# Shaping a minibinder against the molybdopterin synthase catalytic subunit

A tryptophan on a strand is the landmark of this site on the molybdopterin synthase catalytic subunit. Its broad ring offers a surface for packing, and its ring NH can donate a hydrogen bond.

Target sequence: MTDNGEGPLDLIKLTHDKLSVDAVSDSVTCPSCGAISLFIGTTRDNFEGKKVVLLEYEAYIPMAEMEFKKICNDIRVRWPAVRYICIQHRLGVVPVTEASVIVGISSPHRGDCMEAVTYCINTLKAKVPIWKKEIYDTEESCWKENKECLWAGKQDGTKKC

Starting binder, 63 residues: SNREGKRVLDDAEVIEAERRILRHYDRGDKAKAKELVDNLSEESLQRILNKLPYFIDVVEDLQ

Co-folded model of the target and the binder:
Amino acid sequence: MTDNGEGPLDLIKLTHDKLSVDAVSDSVTCPSCGAISLFIGTTRDNFEGKKVVLLEYEAYIPMAEMEFKKICNDIRVRWPAVRYICIQHRLGVVPVTEASVIVGISSPHRGDCMEAVTYCINTLKAKVPIWKKEIYDTEESCWKENKECLWAGKQDGTKKC
Amino acid sequence: SNREGKRVLDDAEVIEAERRILRHYDRGDKAKAKELVDNLSEESLQRILNKLPYFIDVVEDLQ
């Protein structure tokens, strides 16, 4: 396994495909690790009292990949026993209940991977250029009339759809 | 100085500006990306740079 040891300890993917929890779990499985920690971010049907019908994700992939690599490096400095890190983020439309992001991290014992997953998801949401747009029942109607409605919120009185 | 008089964006507008600038830049439309960057107030630009440190590489490439 010596040459495969040069393989990707950090497994980063941005994809329009539906994410698989089993695939992420498998990718971080390691004989010397007794723990895997997973975070699965899913689309909820509500935001700020409004009914969400879907989320749409966009990313600037080159910068997002650099930020993911930095997160992985920071994790390895803080938790040197971490073995594999997998970060997958879905792009495009993510329906209610489906996963937009899965983070999987393995370590010999549970403490490190549990802490590292928490750090990973918090930092990812704060730093990575991935944008989320909530599509609501009401907001979707307003959106159809004005394509710039979401970023031109300075005309709230014109959103009576 | 070249950013004097530009409106300071709120949080949602900053996020949208980030998205639009990087989208045009990624597509090779540097003229539009530069136009959007040049229209930012200094305060809004600094907020983007604080959040996305690698954004400076985009700004410098557009100069």

At the start, binder helix 1 meets that tryptophan, W131, through E18, R19 and L22. Binder R19 also forms a salt bridge with target E58, while L22, Y25 and D26 lie against target Y60. Binder L52 and Y54 both touch target M63.

Every structure and binding outcome here is computed, with none measured. Mutated positions always belong to the binder.

## I to Y at position 15

Changing I to Y at position 15, in helix 1, is predicted to improve binding. Isoleucine only grazes target W131. In a shifted pose, tyrosine rests against it, makes a backbone hydrogen bond with it, and hydrogen-bonds to the backbone of target K132. The mutation is kept.

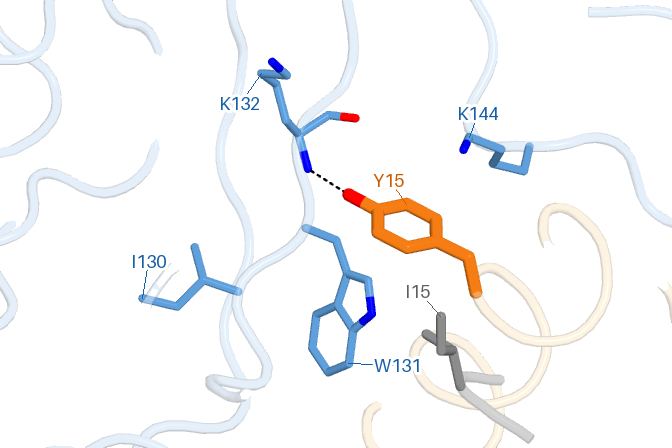
I to Y at position 15, with the old side chain gray, the new one orange, and target residues including W131 and K132 blue. Dashes in these pictures mark polar contacts in a single prediction; a bond that most other predictions lack is treated as absent in the text.

## L to F at positions 22 and 52, V to I at position 58

This candidate combines L to F at positions 22 and 52 with V to I at position 58, and is predicted to stabilize the complex. The pose shifts, with F22 in helix 1 retaining target Y60, M63 and W131. Loop residue 52 trades target M63 for K127 and V128, keeping P129. In helix 4, residue 58 goes from brushing target M63 to resting on Y60. Larger nonpolar side chains may fill the interface better, though none earns individual credit. All three carry forward.

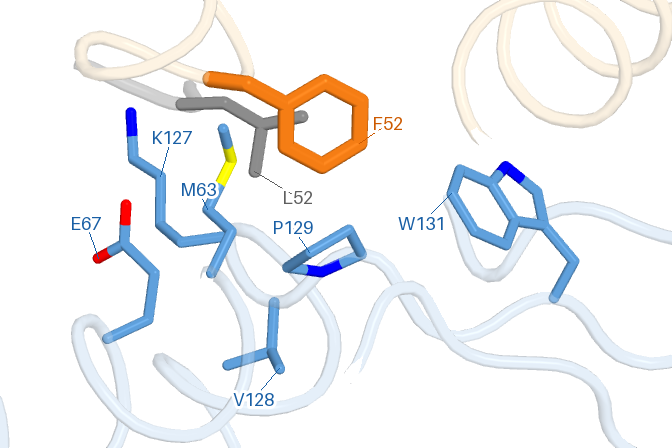
L to F at position 52, near target M63, K127, V128 and P129.

## F to Y at position 22

With F to Y at position 22, predicted binding is greatly reduced. The ring keeps target Y60, M63 and W131 and adds P129, while binder I58 gains target M63, so lost contacts cannot explain it. Burying a hydroxyl among largely nonpolar neighbors may be costly. F22 stays.

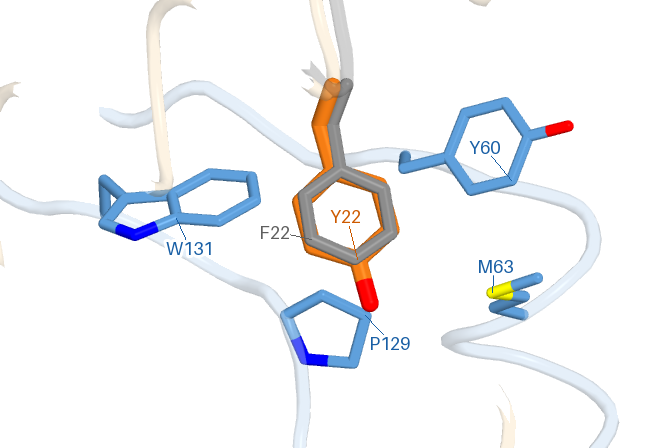
F to Y at position 22, among target Y60, M63, P129 and W131.

## Y to I at position 15

Reverting Y to I at position 15 is expected to hurt badly. In the best design so far, Y15 touches target W131, W143, K144 and E145 and hydrogen-bonds to the K132 and K144 backbones. With isoleucine the binder cannot be placed reliably, suggesting that the tyrosine, which is retained, anchors it.

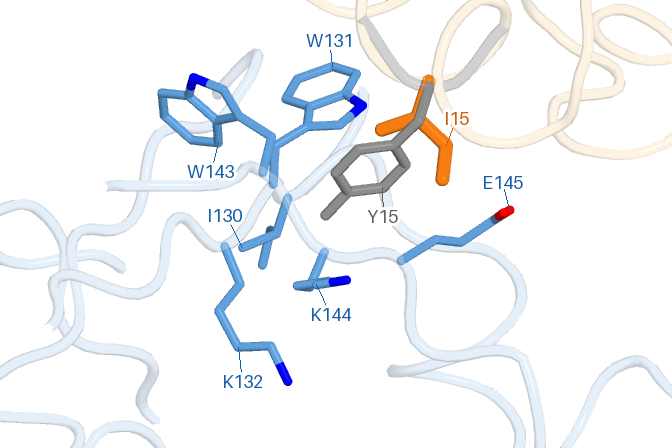
Y to I at position 15, laid onto the earlier pose beside target W131, K132 and K144.

## R to K at position 23, K to Q at position 51, F to N at position 52

Together, R to K at position 23, K to Q at position 51 and F to N at position 52 are predicted to be very harmful. Beforehand, R23 grazes target E58, K51 forms a salt bridge with target E145, and F52 covers target K127 through P129. The rejected candidate has no dependable pose. Losing the ring is a plausible cause, but is not isolated.

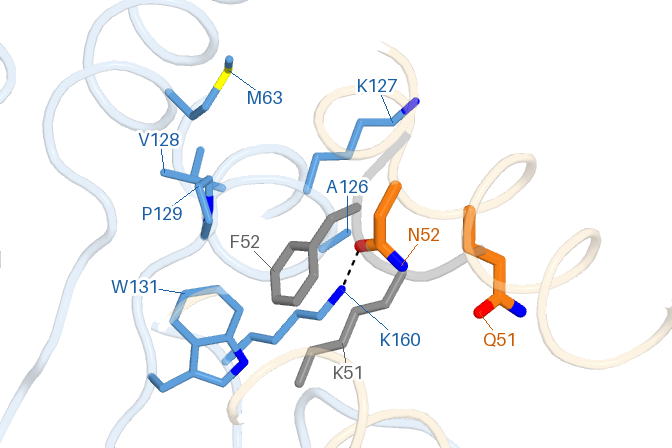
F to N at position 52 and K to Q at position 51, near target K127, V128 and P129.

## Y to T at position 15, S to N at position 44, P to E at position 53

Combining Y to T at position 15, S to N at position 44 and P to E at position 53 is predicted to impair binding severely. Threonine scarcely reaches target W131 and lacks tyrosine's hydrogen bonds, and binder E18 loses its bond to W131. E53, in helix 4, meets target K70 but brings its negative charge near target E67, which proline only brushed. Position 44 makes no lasting contact either way. None is kept.

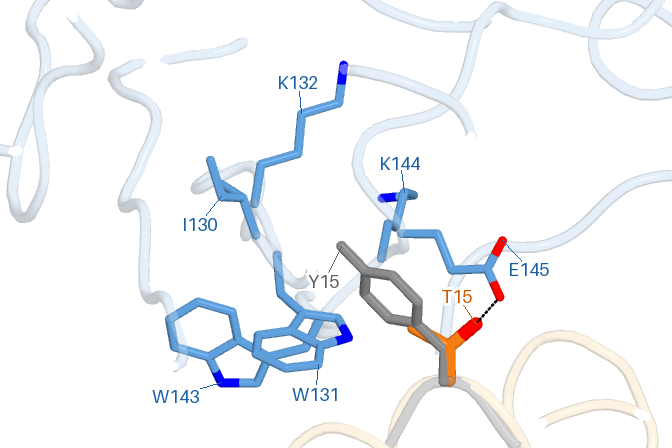
Y to T at position 15, beside target W131, K132 and W143.

## F to Y at position 52

Changing F to Y at position 52 is predicted to destabilize the complex. Both rings lie on target K127, V128 and P129, so the contacts offer no explanation. The hydroxyl may suit this patch poorly, and F52 remains.

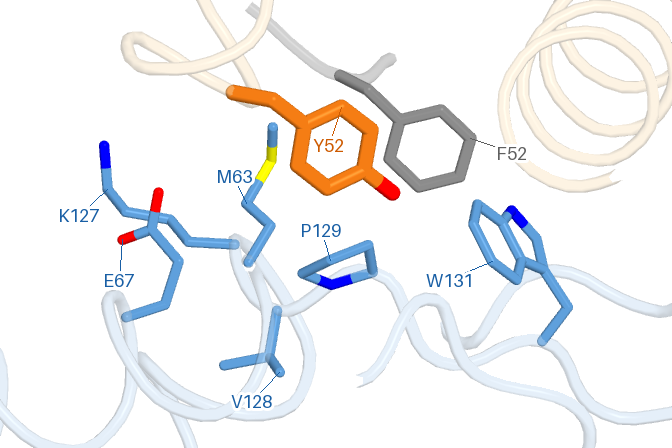
F to Y at position 52, with target K127, V128 and P129.

## Y to G at position 54

The mutation Y to G at position 54, in helix 4, is expected to help. Tyrosine lies against target M63, M66 and E67, whereas glycine only skims M63. More contact is not always better: a bulky ring here may hinder the seating of the rest of the binder. G54 joins the best design so far.

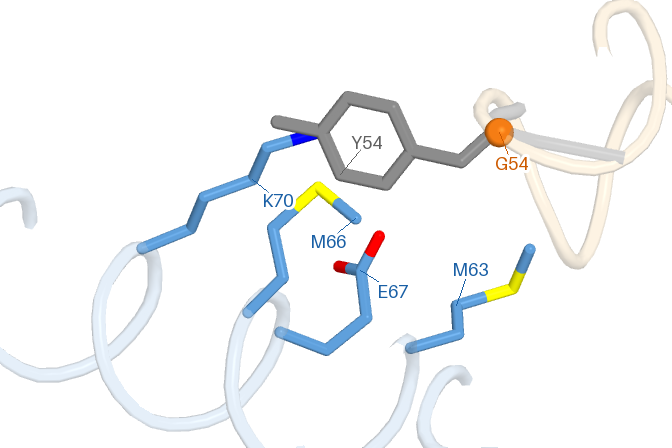
Y to G at position 54, opposite target M63, M66 and E67.

## Y to I at position 15, F to L at position 22, E to D at position 35

Predicted binding is sharply reduced by Y to I at position 15, F to L at position 22 and E to D at position 35. Both rings that met target W131 are gone, and no trustworthy pose emerges. E35, in helix 2, had no stable contact. The earlier result for I15 alone suggests it could suffice. The candidate is dropped.

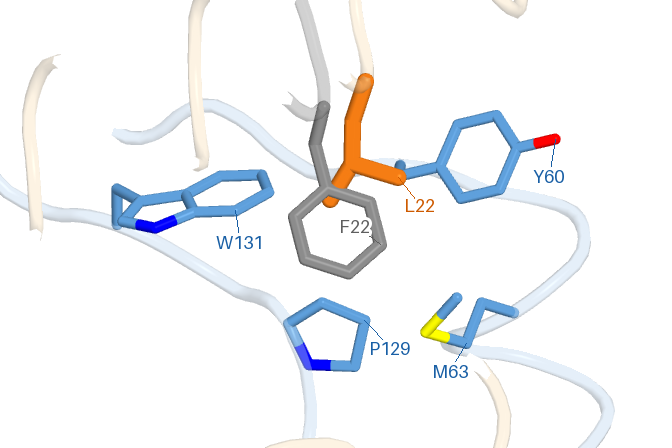
F to L at position 22, among target Y60, M63 and W131.

## E to R at position 4

Swapping E to R at position 4 is predicted to be harmless. Neither residue steadily engages the target from this loop, which probably explains why reversing the charge matters little. E4 stays.

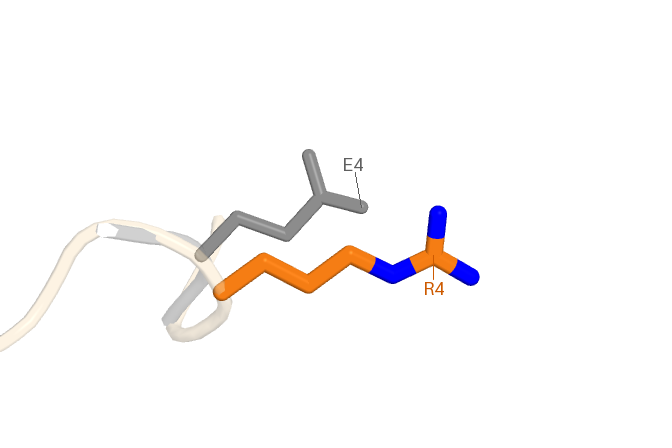
E to R at position 4, with the old binder laid onto the new pose and no target residue nearby.

## K to R at position 34

Predicted binding is essentially unchanged by K to R at position 34. This helix 2 position keeps its charge and has no persistent target contact before or after. The candidate is not adopted.

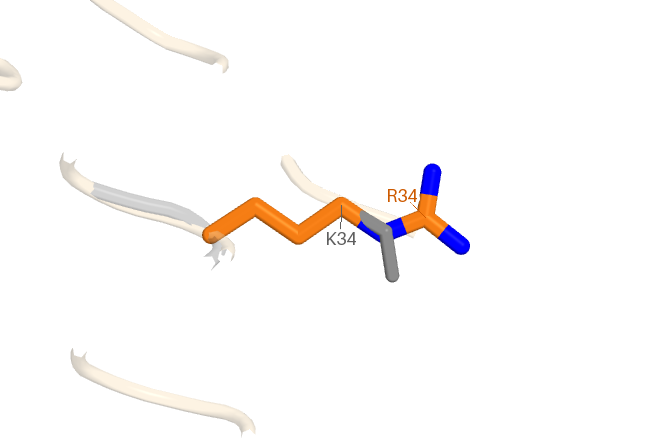
K to R at position 34, with the old binder laid onto the new pose and no target residue in range.

## Y to Q at position 15, R to F at position 19, P to E at position 53

The set of Y to Q at position 15, R to F at position 19 and P to E at position 53 is predicted to be strongly destabilizing. In a shifted pose, Q15 hardly meets target W131 and lacks the K132 bond. F19 still touches target E58 and W131 but cannot form arginine's salt bridge. E53 gains a salt bridge with target K70, yet sits near like-charged E67. Blame cannot be apportioned, and all are discarded.

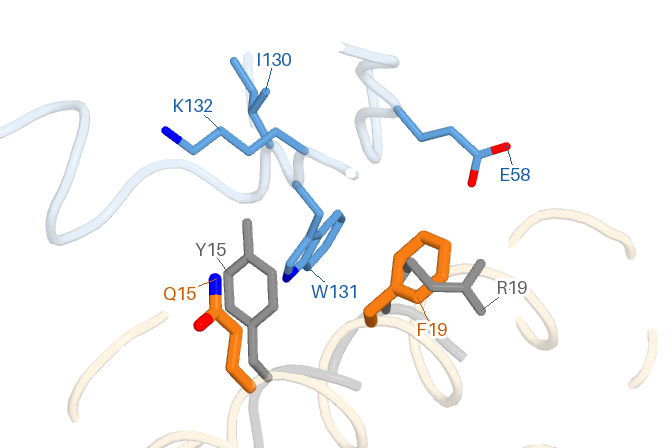
R to F at position 19 and Y to Q at position 15, with target E58, W131 and K132.

## D to E at position 57

Lengthening D to E at position 57 is expected neither to help nor to hurt. The pose shifts, but neither acid holds a target contact from this spot in helix 4. D57 remains.

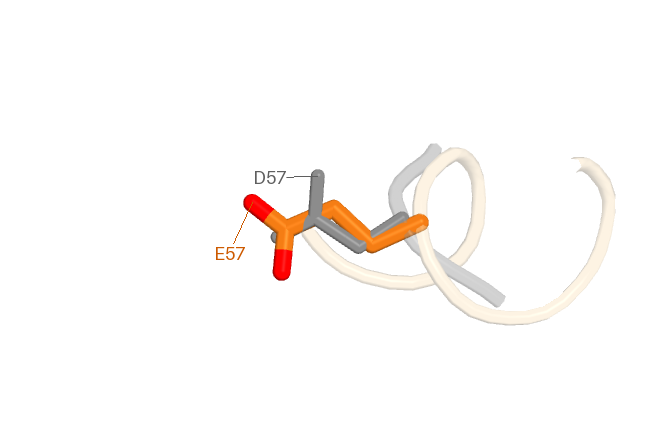
D to E at position 57, with no target residue close enough to show.

## R to M at position 23, H to T at position 24, K to R at position 34

Jointly, R to M at position 23, H to T at position 24 and K to R at position 34 are predicted to be helpful. In helix 1, R23 by now forms a salt bridge with target E58, and methionine exchanges it for packing against target A59 and W131. The other positions lack steady contacts, making M23 the likeliest contributor, though unproven. All three are kept.

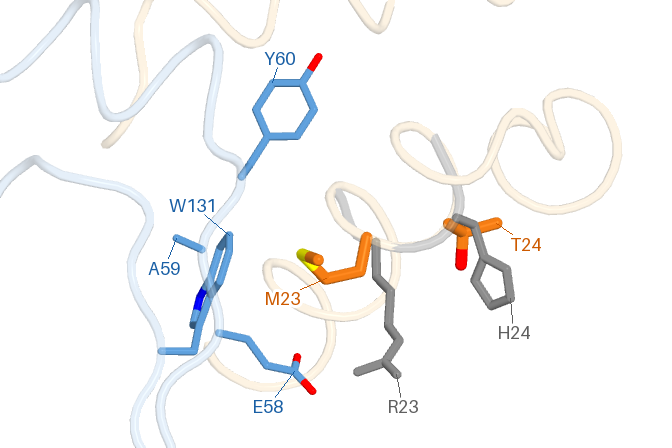
R to M at position 23 and H to T at position 24, with the old binder laid onto the new pose near target E58, A59 and W131.

## K to D at position 51

Changing K to D at position 51, in helix 3, is predicted to impair binding. Lysine lightly touches target A126 and K127, aspartate only K127. As the pose shifts, binder M23 gains target E58 and F52 gains target W131, but E18 loses its hydrogen bond to W131. The cost may therefore be indirect. K51 stays.

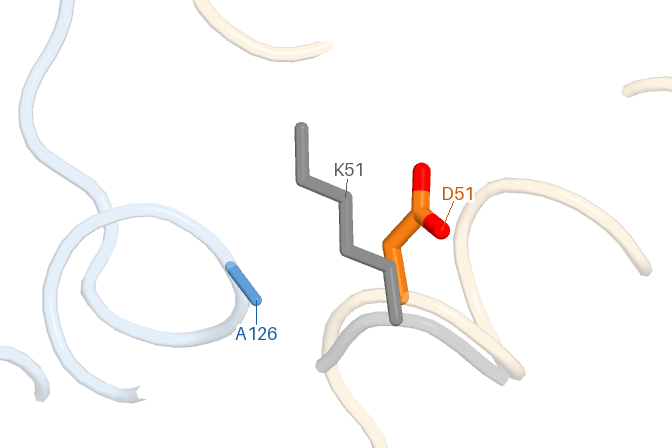
K to D at position 51, beside target A126.

## E to D at position 13, R to N at position 20, G to F at position 54

The candidate with E to D at position 13, R to N at position 20 and G to F at position 54 is expected to hurt binding greatly. Positions 13 and 20 have no steady contacts. F54 reaches target Y60, M63 and P129, but the pose shifts, and binder F22, M23 and Y25 lose target M63, W131 and Y60, respectively. Bulk at 54 again seems to compete with packing elsewhere. The set is rejected.

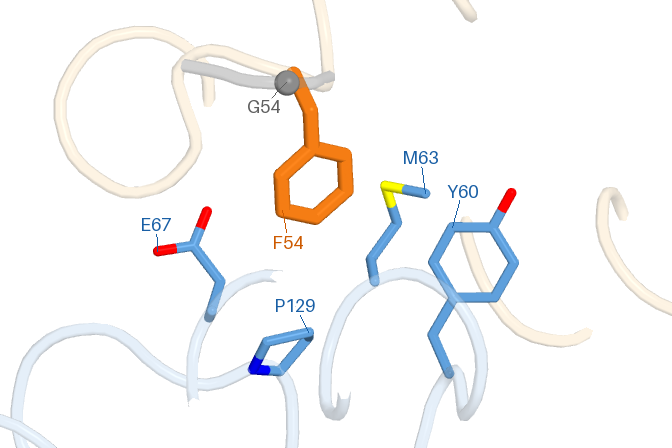
G to F at position 54, with target Y60, M63 and P129.

## Y to F at position 15

Changing Y to F at position 15 is predicted to be very harmful. Phenylalanine keeps target W131 and E145 and adds W143 and K144, but the hydrogen bond to the K132 backbone disappears. Since only a hydroxyl is removed, that bond appears central. Y15 stays.

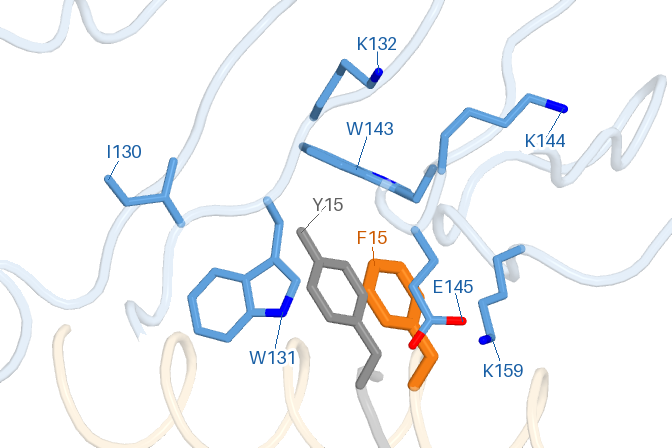
Y to F at position 15, beside target W131, K132, W143 and E145.

## What this target wants

The best design overall carries Y15, F22, M23, T24, R34, F52, G54 and I58. Its predicted binding is greatly improved over the start, and its interface is modelled with confidence.

Final sequence: SNREGKRVLDDAEVYEAERRIFMTYDRGDKAKARELVDNLSEESLQRILNKFPGFIDIVEDLQ

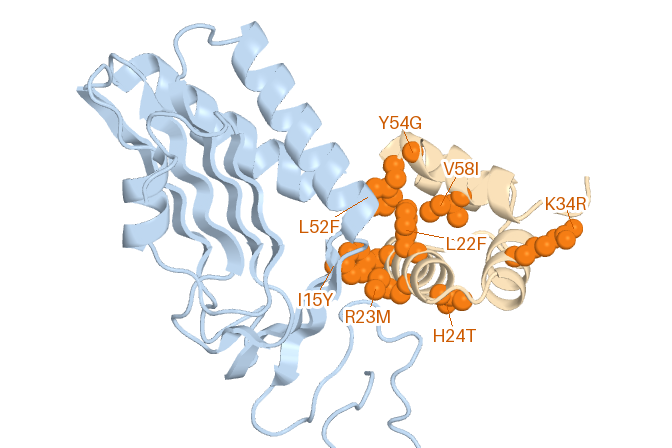
The final complex, with the target pale blue, the binder pale orange, and side chains that differ from the start as orange spheres.

The predictions favor a helix that surrounds target W131. Binder position 15 calls for tyrosine, apparently for both its ring and its bond to the target K132 backbone. E18 hydrogen-bonds to W131 and R19 pairs with target E58, though neither is tested alone. Nonpolar M23 also meets W131.

The predictions also favor phenylalanine at 22, against target Y60, M63 and W131, and at 52, against target M63 and K127 through P129. Binder Y25, D26 and I58 complete the packing around target Y60, and glycine is preferred at 54. They argue against replacing Y15, adding hydroxyls at 22 or 52, placing aspartate at 51, or crowding position 54 with a ring.